# Gripping a ridge and a polar loop on methionine–tRNA ligase

How does a small protein hold a surface that mixes greasy side chains with charges and exposed backbone? This site on methionine–tRNA ligase from Candidatus Woesebacteria sets a ridge rich in proline and methionine beside a polar loop. A binder must cover the nonpolar atoms while replacing any hydrogen bonds to water that it interrupts.

Target sequence: MDEITIDDFSKIEIRVGKVIEATLVPESSKLIKLGVSFGESGERTVFAGIKAWYQPEDLVGKNFVFVYNLKPKPMMGELSQGMMMAAEDEGEKECVLLIPDKDIPEGTRVH

Starting minibinder, 80 residues: SSLAEVLEVYAERLEEAGWIDVQPGRTAEEVRQTLLSYASNYEKLAEEEPDLAEELRLNVAVLRAIAEVFEEEARREAAQ

Predicted structure:
Amino acid sequence: MDEITIDDFSKIEIRVGKVIEATLVPESSKLIKLGVSFGESGERTVFAGIKAWYQPEDLVGKNFVFVYNLKPKPMMGELSQGMMMAAEDEGEKECVLLIPDKDIPEGTRVH
Amino acid sequence: SSLAEVLEVYAERLEEAGWIDVQPGRTAEEVRQTLLSYASNYEKLAEEEPDLAEELRLNVAVLRAIAEVFEEEARREAAQ
């Protein structure tokens, strides 16, 4: 992959989001449906392919890192507005979500 | 290749893209109803989302066409 500039990176809006609701998607082996609060930036539905590693109760009430400025994507008969960021092992054995290391308000932009 | 084969490839692409998911082991009637349910949901979204409406309506038409392919198989299964 070619190098990018800071201007390129700045096009991506990444924010802290609080998962306020999480439900399994009954027809999916991979997806969890998330209700996510971004504070004053509002609430969004985000689908995340993390069912193999996480349960809804692992997620609700906690802050995670999301890409915020994605175009809405049709998923499972609904719209997904954003992407939950995760670190995934190339061997596909591990998928680990990203969290702030200290308390910070939901909606805070990551630079 | 037949229309049914083309529609099956398209359905696989929609599943890979996350638009739908159809569980294995379903009867043809169950598959048909699942596809029609997705089409109905996306049709409602097309009314609410002008920027996505053209893509949504295209895929609604595709999902309904695929459901029609399963309609004949469902009739055969019901006759057994």

All structures and outcomes here are computed predictions about the interface, not measurements. Mutations are always in the binder, and each mutant is built from and compared with the best design so far.

## 1. Leu52Phe

Q: Leu52, in helix 3, touches target Leu79. Is Leu52Phe a predicted improvement or a regression in binding?

A: A regression, so leucine stays. The mutant cannot be placed reliably on the target, leaving the cause unclear.

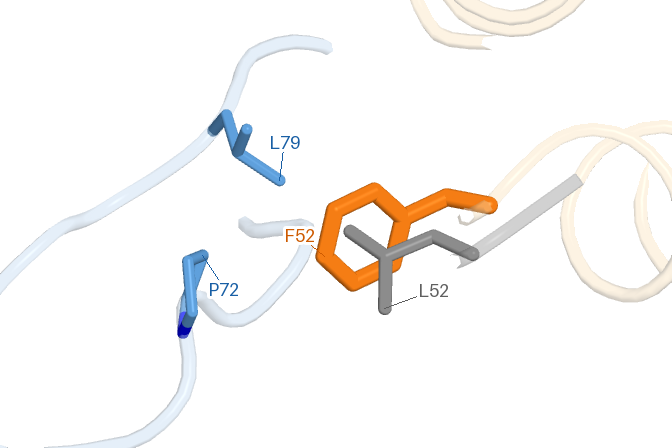
Leu52Phe, with the old side chain gray, the new one orange, and target Pro72 and Leu79 blue. Each close-up shows one of several predicted models, with close polar atoms joined by dashes; the text counts only contacts that most of the models share.

## 2. Glu49Tyr

Q: Binder loop residue Glu49 also rests on target Leu79. How does Glu49Tyr change predicted affinity?

A: It probably leaves it unchanged, and glutamate stays. Tyrosine meets the same leucine, apparently adding little.

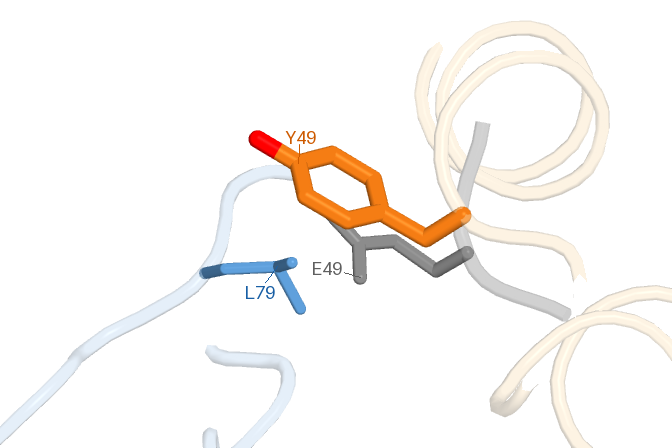
Glu49Tyr beside target Leu79.

## 3. Ile20Pro

Q: Ile20, in the binder's first loop, grazes target Met76. Would the Ile20Pro mutant be expected to lose grip?

A: No, its predicted grip tightens greatly, and the mutation is kept. Proline settles against target Leu31. Binder Trp19 gives up target Pro74 and a backbone hydrogen bond with Met76, instead lying against Glu27 and Met76 and bonding to Glu27's backbone. Proline's ring restricts the main chain, which may favor this new arrangement.

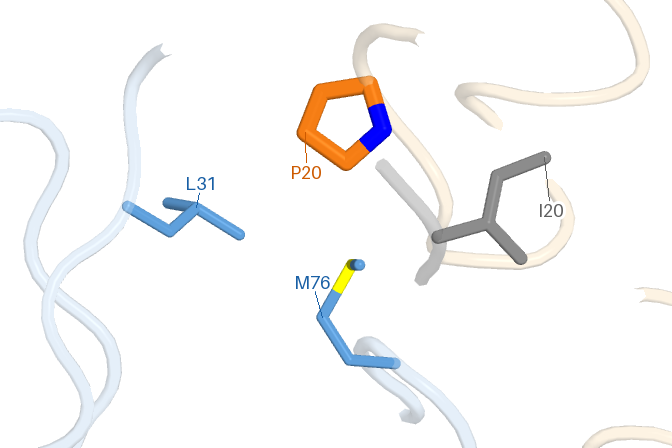
Ile20Pro near target Leu31 and Met76, with the old binder overlaid on the new pose.

## 4. Asn41Phe

Q: Asn41, in helix 2, lies against target Gly77. What impact does Asn41Phe have on modelled binding strength?

A: It decreases sharply, so asparagine stays. No dependable bound structure emerges; perhaps the close approach to glycine leaves no room for a ring.

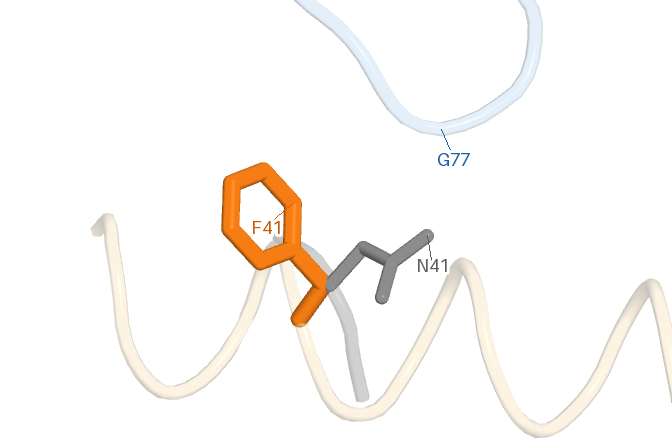
Asn41Phe beside target Gly77.

## 5. Leu52Phe with Pro20 present

Q: Binder Leu52 now touches target Lys71, Pro72 and Leu79. True or false: here, Leu52Phe changes predicted binding very little.

A: False; it deteriorates greatly, and leucine stays. The ring meets target Pro72, Pro74 and Leu79. Further away, the binder's first loop gains contacts with target Ser28 and Ser29 but loses Leu31 and hydrogen bonds to Glu27 and Met76. Extra bulk may disturb the fit across the interface.

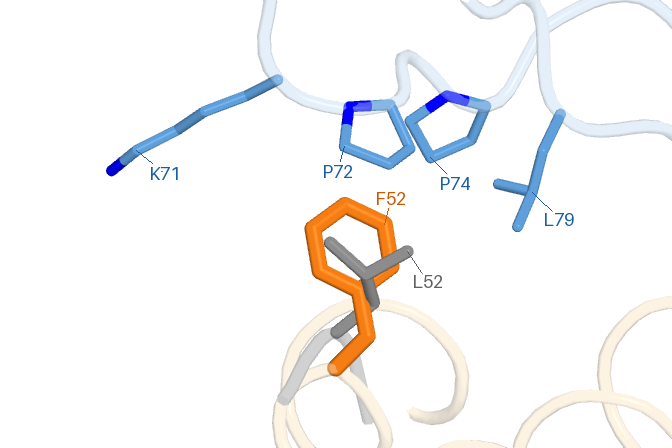
Leu52Phe among target Lys71, Pro72, Pro74 and Leu79.

## 6. Arg26Leu

Q: Binder loop residue Arg26 hydrogen-bonds to the backbone of target Pro26 and leans on Glu27. Is Arg26Leu a computed improvement or a regression in binding?

A: An improvement, and it is carried forward. Leucine keeps only the Glu27 contact, but new hydrogen bonds link binder Asp21 to target Ser29 and binder Tyr38 to target Glu27. The shorter side chain may let its neighbors settle better.

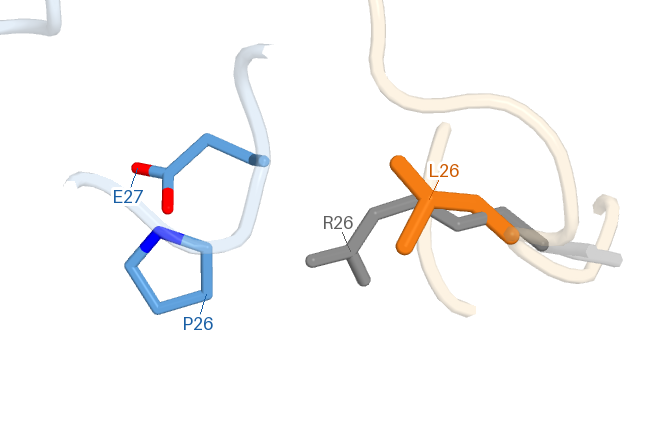
Arg26Leu beside target Pro26 and Glu27.

## 7. Leu52Trp

Q: Binder Leu52 still sits against target Lys71, Pro72 and Leu79. How does Leu52Trp change expected affinity?

A: It probably lowers it, so leucine stays. Tryptophan retains Pro72 and Leu79 but loses Lys71. Together with the phenylalanine mutants, this suggests that aromatic rings fit poorly here.

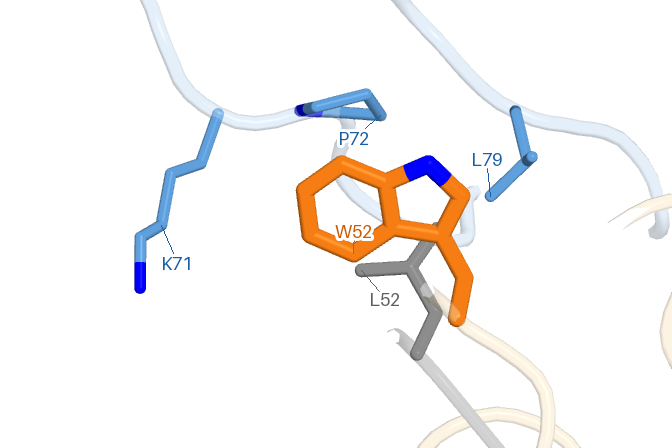
Leu52Trp with target Lys71, Pro72 and Leu79.

## 8. Pro20Val

Q: Binder Pro20 nestles against target Leu31. Would the Pro20Val mutant be expected to lose grip?

A: Yes, its predicted grip loosens greatly, and proline stays. Valine only brushes target Met76, and binder Trp19 returns to its starting contacts. Valine is branched like the original isoleucine, so proline's advantage probably lies in shaping the loop more than in being nonpolar.

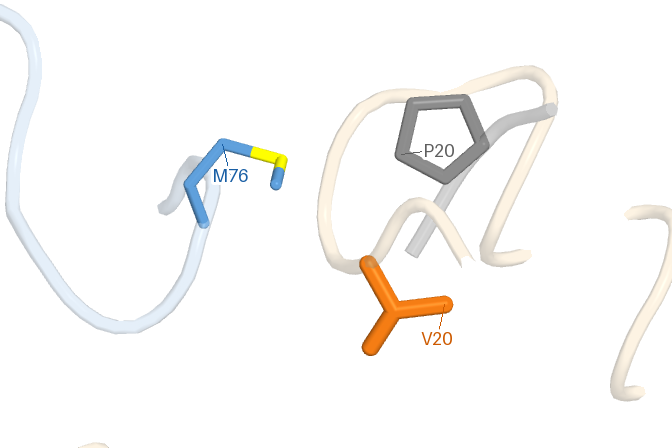
Pro20Val near target Met76, with the old binder overlaid on the new pose.

## 9. Tyr38Met

Q: Tyr38, in helix 2, touches target Glu27, Met76 and Gly77 and hydrogen-bonds to that glutamate. What does Tyr38Met do to predicted binding strength?

A: It increases, and the mutation is kept. Methionine releases Glu27 while holding Met76 and Gly77. Binder Pro20 adds contact with target Met75 and a backbone hydrogen bond to Ser28, and binder Thr34 reaches target Glu27. A slimmer, flexible side chain seems to allow a closer fit, outweighing the lost bond.

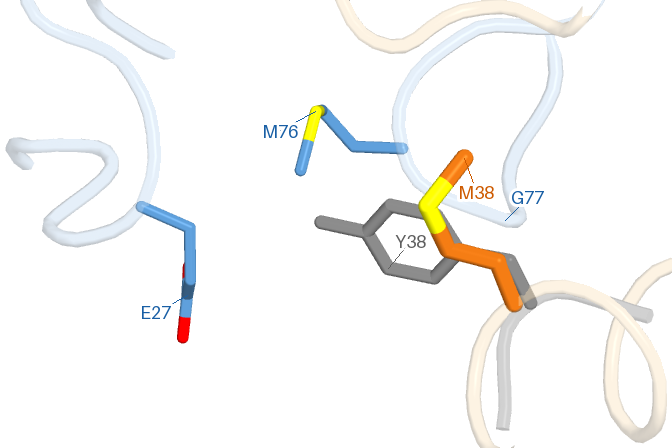
Tyr38Met with target Glu27, Met76 and Gly77.

## 10. Leu45Arg

Q: Leu45, in helix 2, rests on target Glu78. True or false: Leu45Arg changes modelled binding very little.

A: False; it deteriorates severely, and leucine stays. Despite the opposite charges, arginine finds no lasting partner on the target. The binder shifts, and its first loop loses hydrogen bonds to target Ser28 and Ser29. Leucine may brace the binder against glutamate's carbon stem.

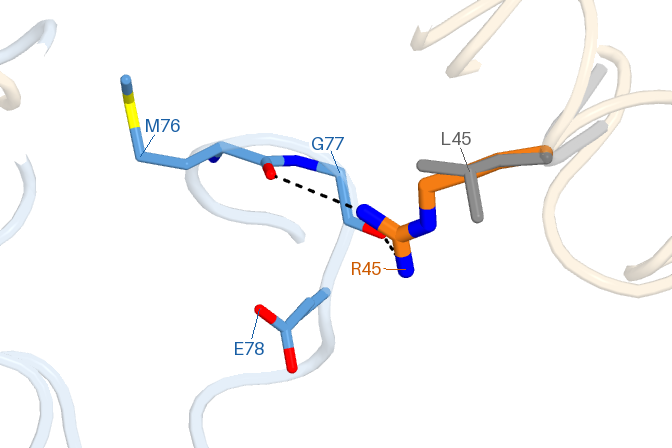
Leu45Arg near target Met76, Gly77 and Glu78, with the old binder overlaid on the new pose.

## 11. Trp19Met

Q: Binder Trp19 spans target Glu27 and Met76, hydrogen-bonding to the former's backbone. Is Trp19Met a predicted improvement or a regression in binding?

A: A regression, so tryptophan stays. Methionine reaches only Met76, and binder Pro20 loses its bond to target Ser28. Bridging ridge and loop probably takes tryptophan's broad ring and NH donor.

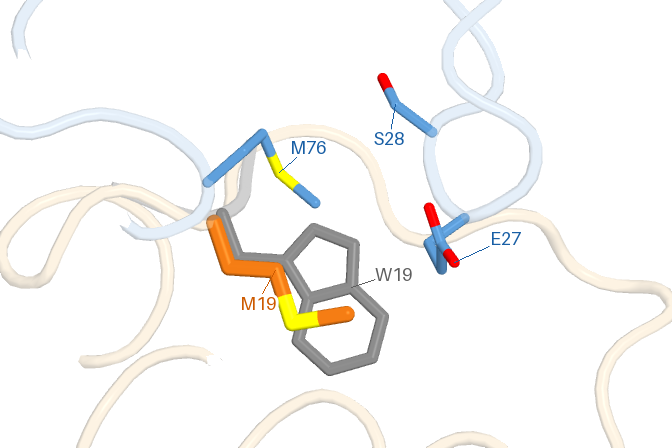
Trp19Met with target Glu27, Ser28 and Met76.

## 12. Pro20Leu

Q: Binder Pro20 now touches target Leu31 and Met75, with a backbone hydrogen bond to Ser28. How does Pro20Leu change predicted affinity?

A: It probably lowers it a great deal, and proline stays. Leucine loses these contacts and merely skims target Met76, as isoleucine and valine do. This again points to proline's shape.

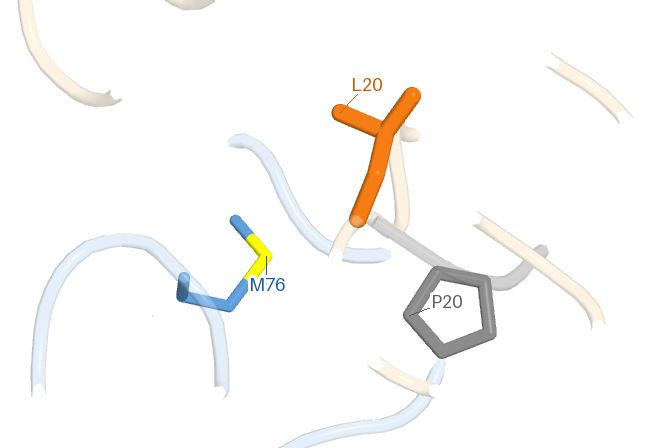
Pro20Leu near target Met76, with the old binder overlaid on the new pose.

## 13. Gln23Arg

Q: Binder loop residue Gln23 lies along target Glu27, Ser28 and Ser29, pairing backbones with Glu27. Would the Gln23Arg mutant be expected to lose grip?

A: No, its predicted grip is about the same, and glutamine stays. Arginine adds a hydrogen bond to the backbone of target Pro26 but leaves Ser29. The backbone pairing survives and may matter more than the side chain.

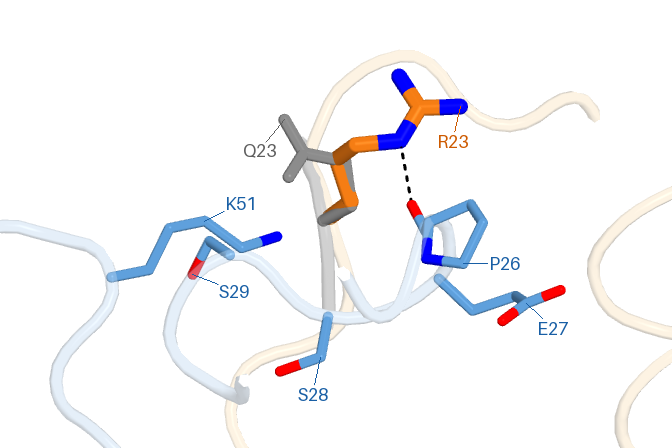
Gln23Arg with target Pro26, Glu27, Ser28, Ser29 and Lys51.

## 14. Leu56Tyr

Q: Leu56, in helix 3, presses on target Pro74. What impact does Leu56Tyr have on computed binding strength?

A: It decreases steeply, so leucine stays. The mutant's placement is too uncertain to read contacts from, though a larger, polar-tipped ring could crowd this nonpolar spot.

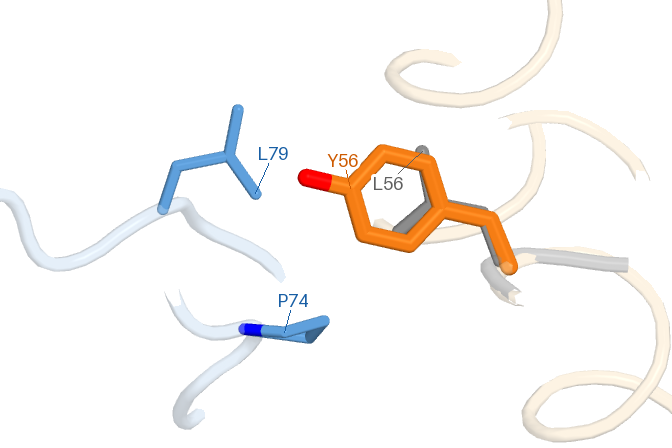
Leu56Tyr near target Pro74 and Leu79, with the mutant overlaid on the earlier design's pose.

## 15. Trp19His

Q: Binder Trp19 still touches target Met76 and Glu27, bonding to the latter's backbone. True or false: Trp19His changes predicted binding very little.

A: False; it deteriorates, and tryptophan stays. Histidine touches both residues but lacks the hydrogen bond. Binder Pro20 loses target Ser28 and Met75, while binder Asp21 rearranges its bonds to the target serines. Like methionine, the smaller ring seems unable to supply both tryptophan's reach and its well-placed donor.

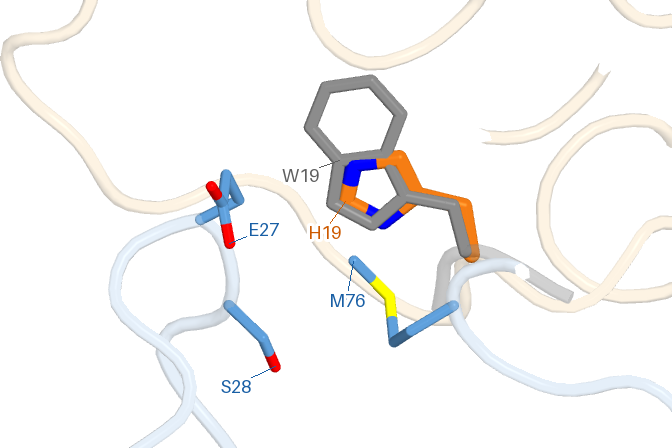
Trp19His with target Glu27, Ser28 and Met76.

## 16. Thr34Ile

Q: Thr34, in helix 2, contacts target Glu27. Is Thr34Ile a predicted improvement or a regression in binding?

A: Neither; it performs on par, and threonine stays. Isoleucine keeps that contact, suggesting the hydroxyl is dispensable. Binder Leu26 and Glu49 lose touch with target Glu27 and Leu79, respectively, at no evident net cost.

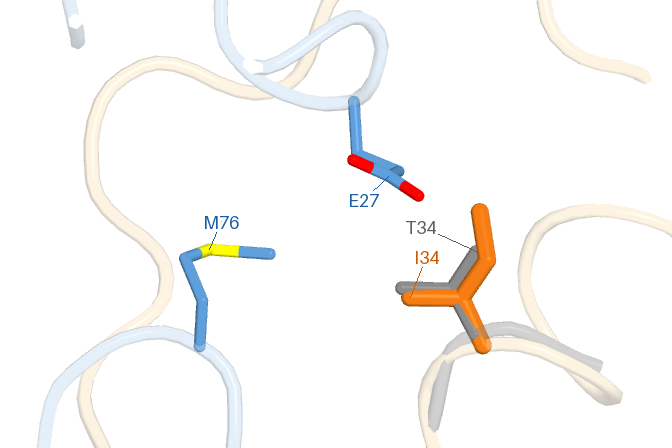
Thr34Ile with target Glu27 and Met76.

## What does this target want?

The best design overall carries Ile20Pro + Arg26Leu + Tyr38Met. It is predicted to bind far better than the starting design, with a confidently modelled interface.

Final sequence: SSLAEVLEVYAERLEEAGWPDVQPGLTAEEVRQTLLSMASNYEKLAEEEPDLAEELRLNVAVLRAIAEVFEEEARREAAQ

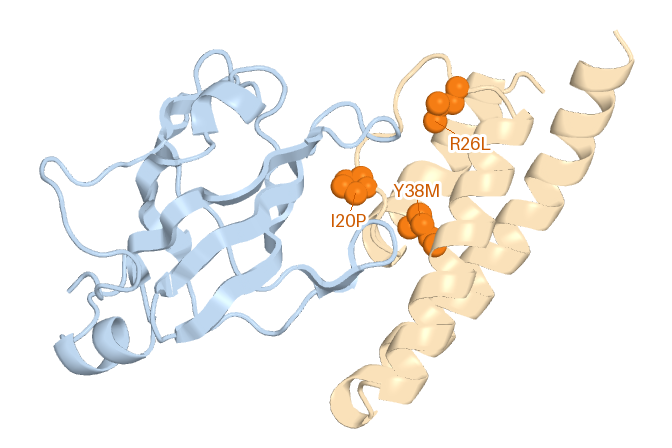
The final complex, with the target pale blue, the binder pale orange, and the side chains of Ile20Pro + Arg26Leu + Tyr38Met as orange spheres.

The predictions favor a binder loop that ties the target's ridge to its polar loop. Proline at binder position 20 appears to set the shape, and tryptophan at 19 spans target Glu27 and Met76. Around them, binder Gly18, Asp21 and Gln23 pair backbones with target Met76, Ser29 and Glu27, respectively, and Asp21 forms a salt bridge with target Lys30.

Elsewhere on the binder, the predictions favor side chains of moderate size: methionine at 38, asparagine at 41, and leucine at 26, 45, 52 and 56. Binder Tyr42 hydrogen-bonds to the ridge's backbone, though no mutant tests its importance. Positions 23, 34 and 49 each tolerate the one replacement tried.

The predictions argue against replacing Pro20, shrinking Trp19, putting aromatic rings at 41, 52 or 56, or placing arginine at 45 simply because a target glutamate lies nearby. At this site, the modelled fit of the whole loop seems to count for more than added bulk or charge.